Mutating a minibinder against a hydrogenase

The target is a hydrogenase, or possibly a single domain of one, with this sequence: MNKKVNSIINKYNGDKGQLVSILQDIQTEYHYLPKEALIQVSETMGIPASRVYDVATFFRAFSLEARGKHLINVCLGTACHVRGAARILEGIERDLAIKRGATTKDSKFTLETVNCMGCCAVGPAVKIDGEYFGHMSTDKVDSVLTKFE

The starting design is a minibinder of 93 residues: MSRILRQLFNLAARFFLAEDDDYFTEERIAREEREMDEYLRELAAEGAENPRVRRFFDALERMVERARARGDGSRAGLELLERMARRRPEFLQ

Backbone model:
Amino acid sequence: MNKKVNSIINKYNGDKGQLVSILQDIQTEYHYLPKEALIQVSETMGIPASRVYDVATFFRAFSLEARGKHLINVCLGTACHVRGAARILEGIERDLAIKRGATTKDSKFTLETVNCMGCCAVGPAVKIDGEYFGHMSTDKVDSVLTKFE
Amino acid sequence: MSRILRQLFNLAARFFLAEDDDYFTEERIAREEREMDEYLRELAAEGAENPRVRRFFDALERMVERARARGDGSRAGLELLERMARRRPEFLQ
């Protein structure tokens, strides 16, 4: 982390006016903004840590929490809920040993819920990395998840 | 994020982070305003209505609010932030 963050800062010649570019490159490298990286930016560039944090939080495109390699969205819209989406969600939670809103320990999956993905006719629906899996059932959860490395 | 939005965010962050009014001479303020106008002109040329443009101005309004609440930053920096934020109607309907 230390060497890579310094390399990014040096790419912009330590220019405080490029702070957003620096943070964006850090997020590209690590897929989020690690606290340790923000502290290193603060110390290396001479910017108070609170101000680095302020800049990082103004943009919704920056993530301050580690995210999984694959993002799972379970549709909990009214039509999908009637068709058993809650049981699908529970099955995924059991299979991955996490609750919705969390990321697996191996950083492979982040599990989230959404209210409607516009695919109610094929519910219950799960979306992983832009791919839709309709007519989901609890017995399909494991086979669907194993498609993603 | 587009290249122009990245540059606008960098510019806004520079205004937000400024702590010393000595940095903002009249000559430097004029330069910063020219740079702001150039990036905004380029943003307009890319085609207007974009959710990212809305999010940029939403973030900018939060930056202005935070800077006002702190009260410990550059007065010229805050004014430049406010001037940038006031450009919102040119891009959003």

The site combines helical and loop residues of the target. V20, I47, V55, F58 and F59 provide nonpolar surface, Q18, S21 and Q24 offer hydrogen bonds, and R51, D54 and R60 carry charge. The binder meets it mainly with its first and third helices. All structures and effects described here are model predictions, untested by experiment. Each design is compared with the template, the best design up to that point, and every mutation is in the binder.

The first design carries E19S, in a loop where the glutamate forms a salt bridge with target R51. It scores level with the template and is not kept. The serine makes no lasting contact with the target, so this salt bridge appears dispensable.

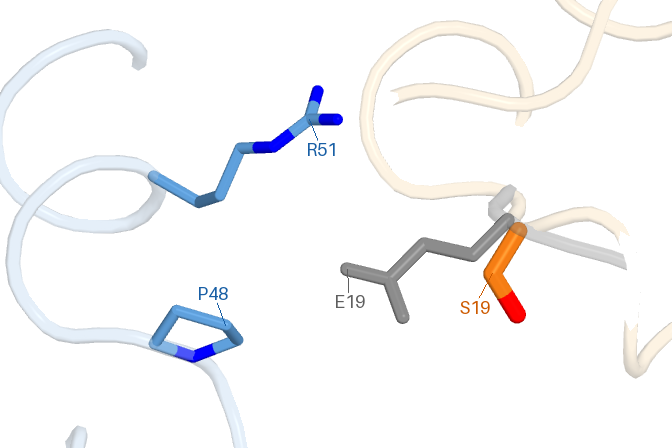
E19S near target P48 and R51, with the old side chain in gray, the new one in orange and target residues in blue. Throughout, dashed lines are the polar contacts of just the one model drawn; some don't hold up in repeat predictions, and the text doesn't count them.

A13I enlarges an alanine in helix 1 that only grazes target V20 and V55. The design ranks lower and is dropped. No reliable bound structure emerges, so the cause is uncertain, but a branched side chain may not fit where the helix lies close to the target.

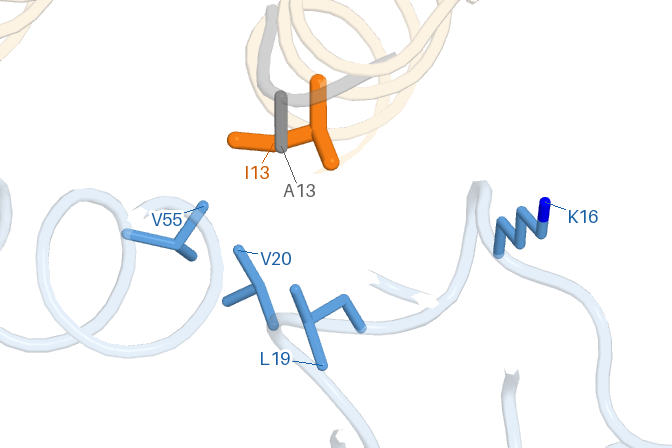
A13I with target K16, L19, V20 and V55.

R55D reverses the charge of a helix 3 residue that has no stable contact with the target. Predicted affinity increases, and this design becomes the template. The aspartate forms a salt bridge with target R60, although binder R6 loses its hydrogen bond to target Q24. An acid probably suits this position because it complements a positive charge that arginine would repel.

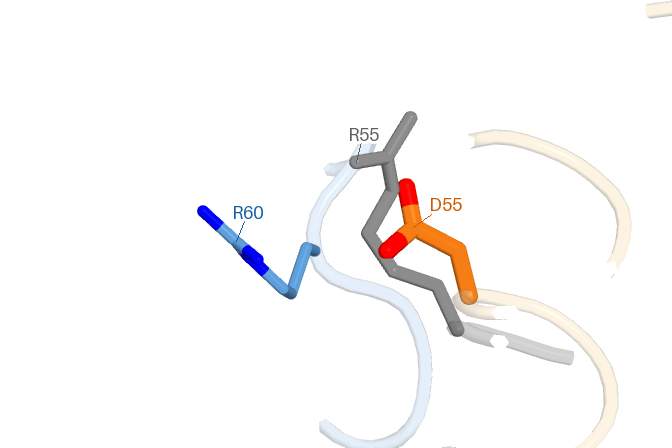
R55D with target R60.

F16I/E19Q changes two residues together. Binder F16 rests against target D54, V55 and F58, while E19 now only brushes target P48 and R51. This design is inferior by the score and is set aside. The isoleucine retains only F58, the glutamine just reaches P48, and binder R66 gains a hydrogen bond to target T57. Since E19S was neutral, loss of the aromatic ring is the likelier cause, though neither mutation is tested alone.

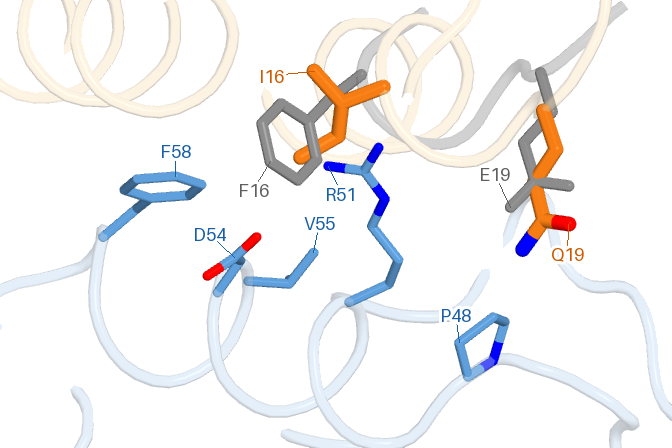
F16I/E19Q with target P48, R51, D54, V55 and F58.

R70Q replaces a helix 3 arginine that pairs with target D54 but also lies near the positive charge of target R51. The ranking is essentially unchanged, and the template stays. Glutamine hydrogen-bonds to both residues, so giving up a salt bridge may be balanced by these bonds and by relief of the repulsion.

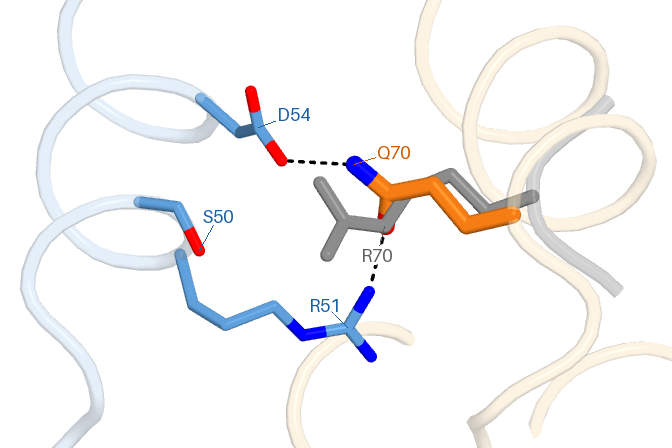
R70Q with target S50, R51 and D54.

In helix 1, R6L substitutes leucine for an arginine that lies against target S21. The mutation is predicted to strengthen binding and joins R55D in the template. Leucine keeps the contact with S21 and adds target V20. It plausibly covers this nonpolar surface better than a long, flexible, charged side chain does.

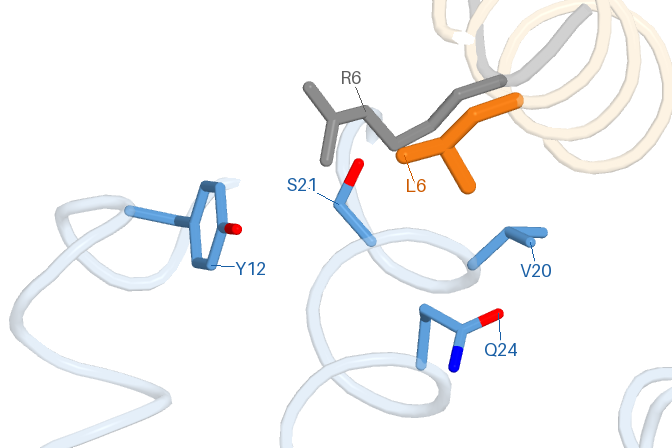
R6L with target Y12, V20, S21 and Q24.

A59L enlarges a helix 3 alanine that sits against target F58 and F59. The design scores far below the template and is discarded. Leucine touches the same two rings, but in helix 1, N10 loses its packing against target V20 and A13 its contact with target V55. The extra bulk seems to wedge the surfaces apart.

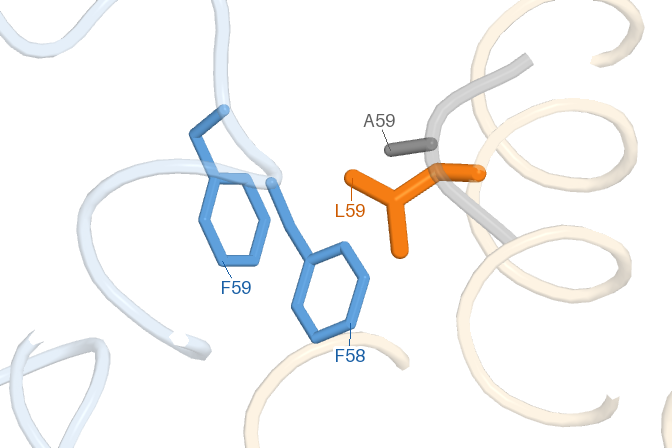
A59L with target F58 and F59.

L17F puts an aromatic ring in place of a helix 1 leucine that contacts target R51 and V55. Predicted affinity decreases sharply, so leucine is retained. The phenylalanine adds contacts with target L19 and I47 and a backbone hydrogen bond to R51, yet binder A13 and F16 both lose target V55. Its own gains may come at the expense of its neighbors' fit.

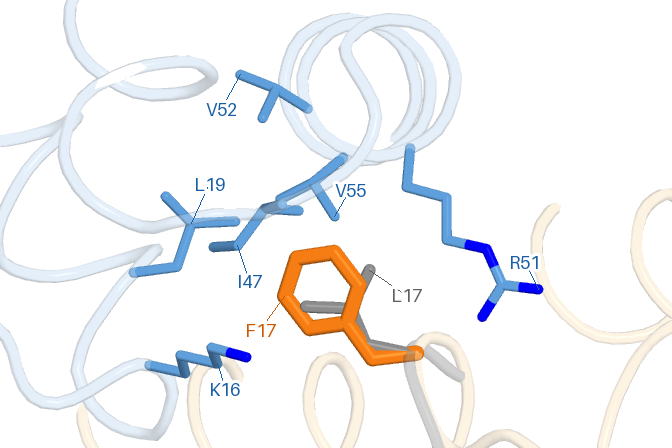
L17F with target K16, L19, I47, R51, V52 and V55.

D72R reverses the charge of a loop aspartate that forms a salt bridge with target R51. The score hardly moves, and the mutation is not adopted. The arginine makes no persistent target contact, but binder E19 now pairs with R51, and binder F16 adds packing and a backbone hydrogen bond to it. These replacements may offset the loss.

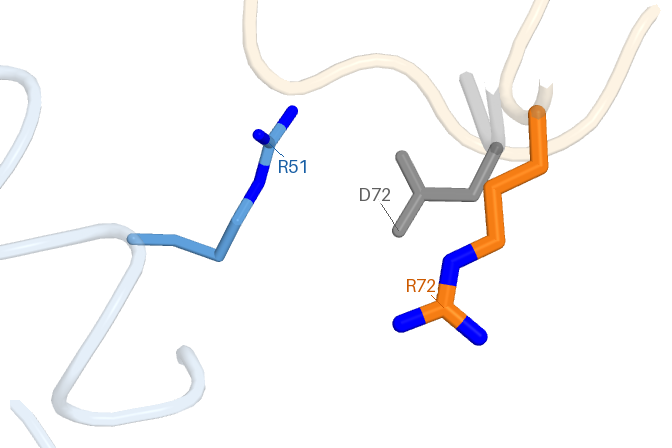
D72R with target R51.

A13F introduces a ring at the helix 1 alanine, which in this template is in contact with target V55. The design ranks much lower and is rejected. As with isoleucine, the complex cannot be modelled with confidence, which is consistent with a shortage of room.

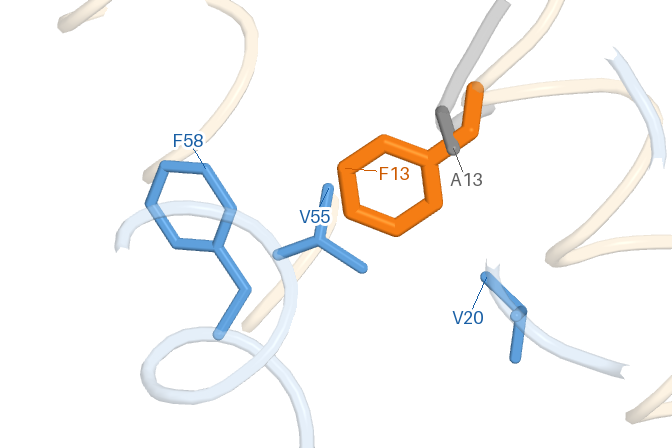
A13F with target V20, V55 and F58.

L17W again replaces the leucine that touches target R51 and V55. It is predicted to weaken binding and is not carried forward. Tryptophan contacts target K16, I47 and R51 and makes a backbone hydrogen bond to R51, but leaves V55. Both aromatic substitutions thus disturb packing on V55, a possible shared cause. The contacts do not clearly explain why the larger ring costs less.

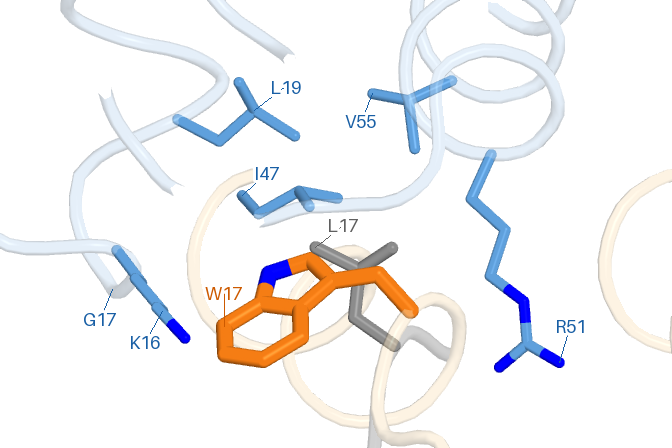
L17W with target K16, G17, L19, I47, R51 and V55.

A13D places an acid where the alanine meets target V55. This design is markedly inferior by the score, and alanine stays. Once more there is no dependable bound structure. Burying a charge against valine would be costly, but the common feature of all three replacements is that they are larger than alanine.

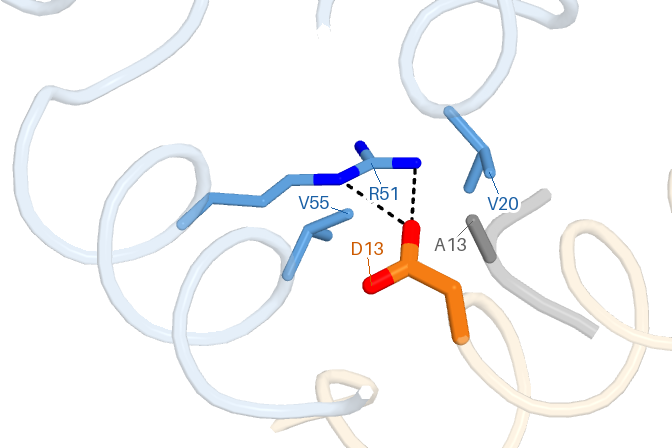
A13D with target V20, R51 and V55.

N10I/D72E alters two polar residues. Binder N10 nestles against target G17, Q18 and V20 and hydrogen-bonds to Q18, S21 and the backbone of V20 and S21, while D72 pairs with target R51. Predicted affinity decreases steeply, and the pair is abandoned. Isoleucine keeps only the packing on V20, and glutamate scarcely reaches R51. Helix 1 also appears to shift, with L6 losing target V20 and S21, and F9 moving from target F59 to V55 and F58. Because D72R was tolerated, the lost asparagine hydrogen bonds are the likelier cause, although this design cannot separate the two mutations.

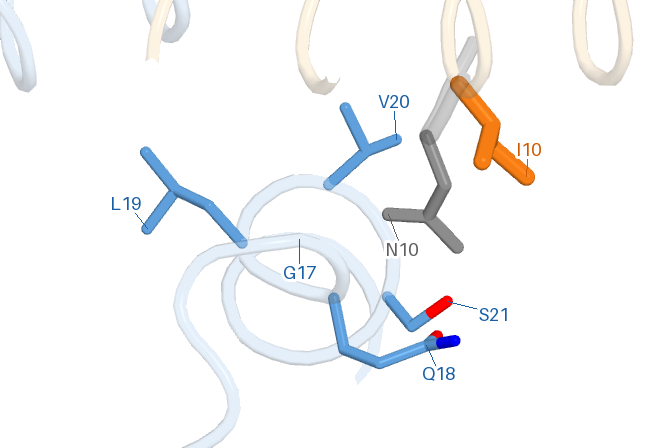
N10I with target G17, Q18, L19, V20 and S21.

L6S/R62W changes both contacting helices. Binder L6 covers target V20 and S21, and binder R62 lies against target F58 and hydrogen-bonds to its backbone. The design scores well below the template, a large loss, and is not kept. Serine exchanges the leucine's packing for a hydrogen bond to target Q24. Tryptophan still touches F58 but lacks the backbone bond. Either loss, or both, could be responsible.

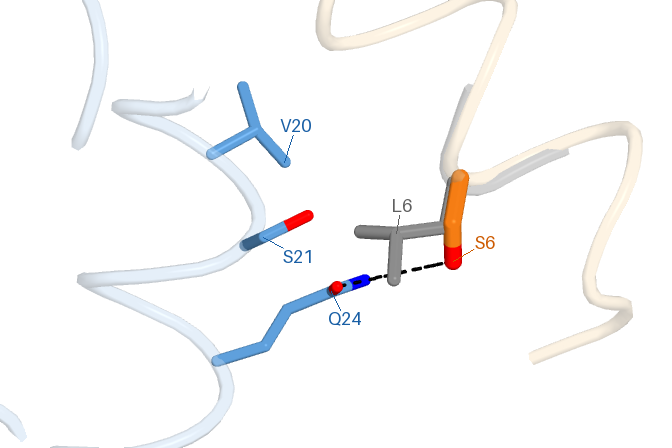
L6S with target V20, S21 and Q24.

D72N removes the charge from the aspartate paired with target R51. The design ranks alongside the template, which remains in place. Asparagine hydrogen-bonds to R51 instead. Together with D72R, this suggests that the interface does not depend on a negative charge here.

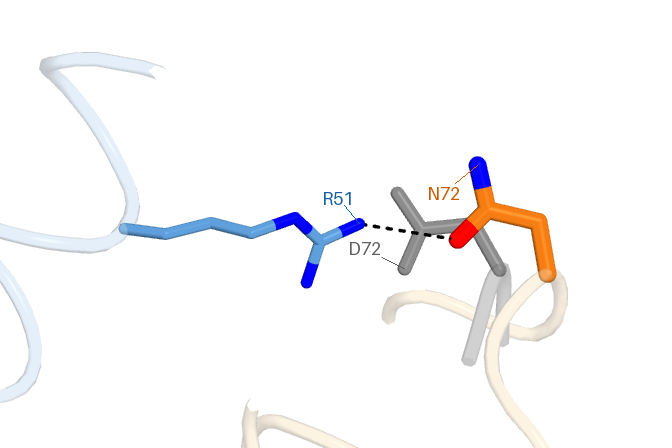
D72N with target R51.

F9A/F16Y changes two rings in helix 1. Binder F9 contacts target V20 and F59, and binder F16 contacts target D54, V55 and F58. The design is superior by the score and becomes the template. Alanine still reaches V20 and F59. Tyrosine gives up V55, keeps D54 and F58, and adds a hydrogen bond to D54. The new bond may help, as may a closer fit around the smaller residue 9, but neither mutation can be credited alone.

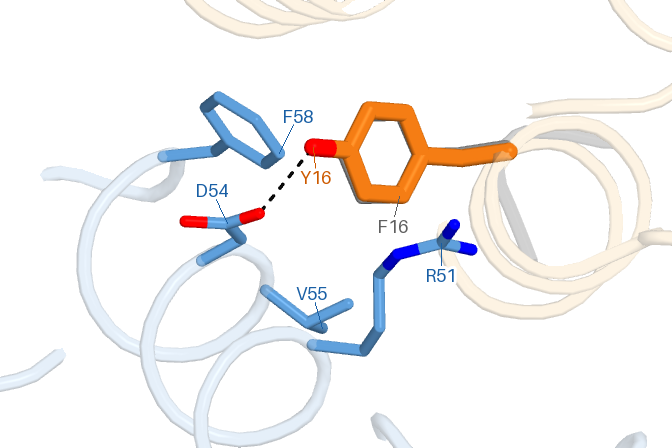
F16Y with target R51, D54, V55 and F58.

The best design overall is therefore R6L/F9A/F16Y/R55D. It scores far above the starting design, and its interface is predicted with confidence. Its sequence is: MSRILLQLANLAARFYLAEDDDYFTEERIAREEREMDEYLRELAAEGAENPRVRDFFDALERMVERARARGDGSRAGLELLERMARRRPEFLQ

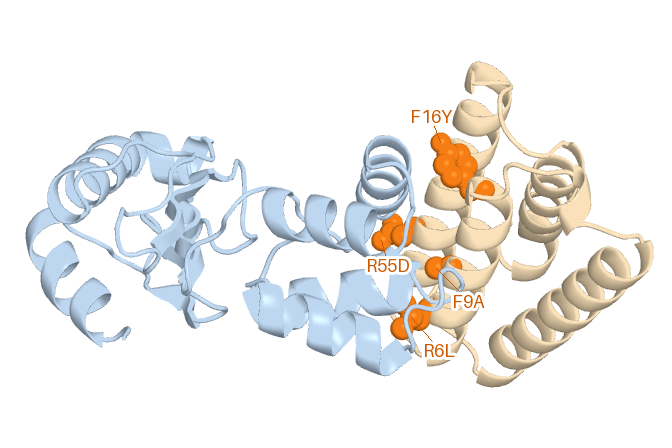
The final complex, with the target in pale blue, the binder in pale orange and side chains that differ from the start as orange spheres.

Against this target, the predictions favor close nonpolar packing bordered by well-placed polar groups. In binder helix 1, they favor leucine at 6 over target V20 and S21, asparagine at 10 for hydrogen bonds around target Q18 to S21, and alanine at 13 and leucine at 17 against target V55. An aromatic residue at 16 suits target D54 and F58, with tyrosine favored in combination with alanine at 9. In helix 3, the preferred residues are an acid at 55 facing target R60 and alanine at 59 against target F58 and F59. Binder R62, M63 and R66 also surround target F58, though their individual contributions are untested.

Binder positions 19, 70 and 72 each tolerate losing a salt bridge. The changes to avoid, by these predictions, are larger side chains at binder 13 and 59, aromatic rings at 17, and probably any that remove the hydrogen bonds of N10.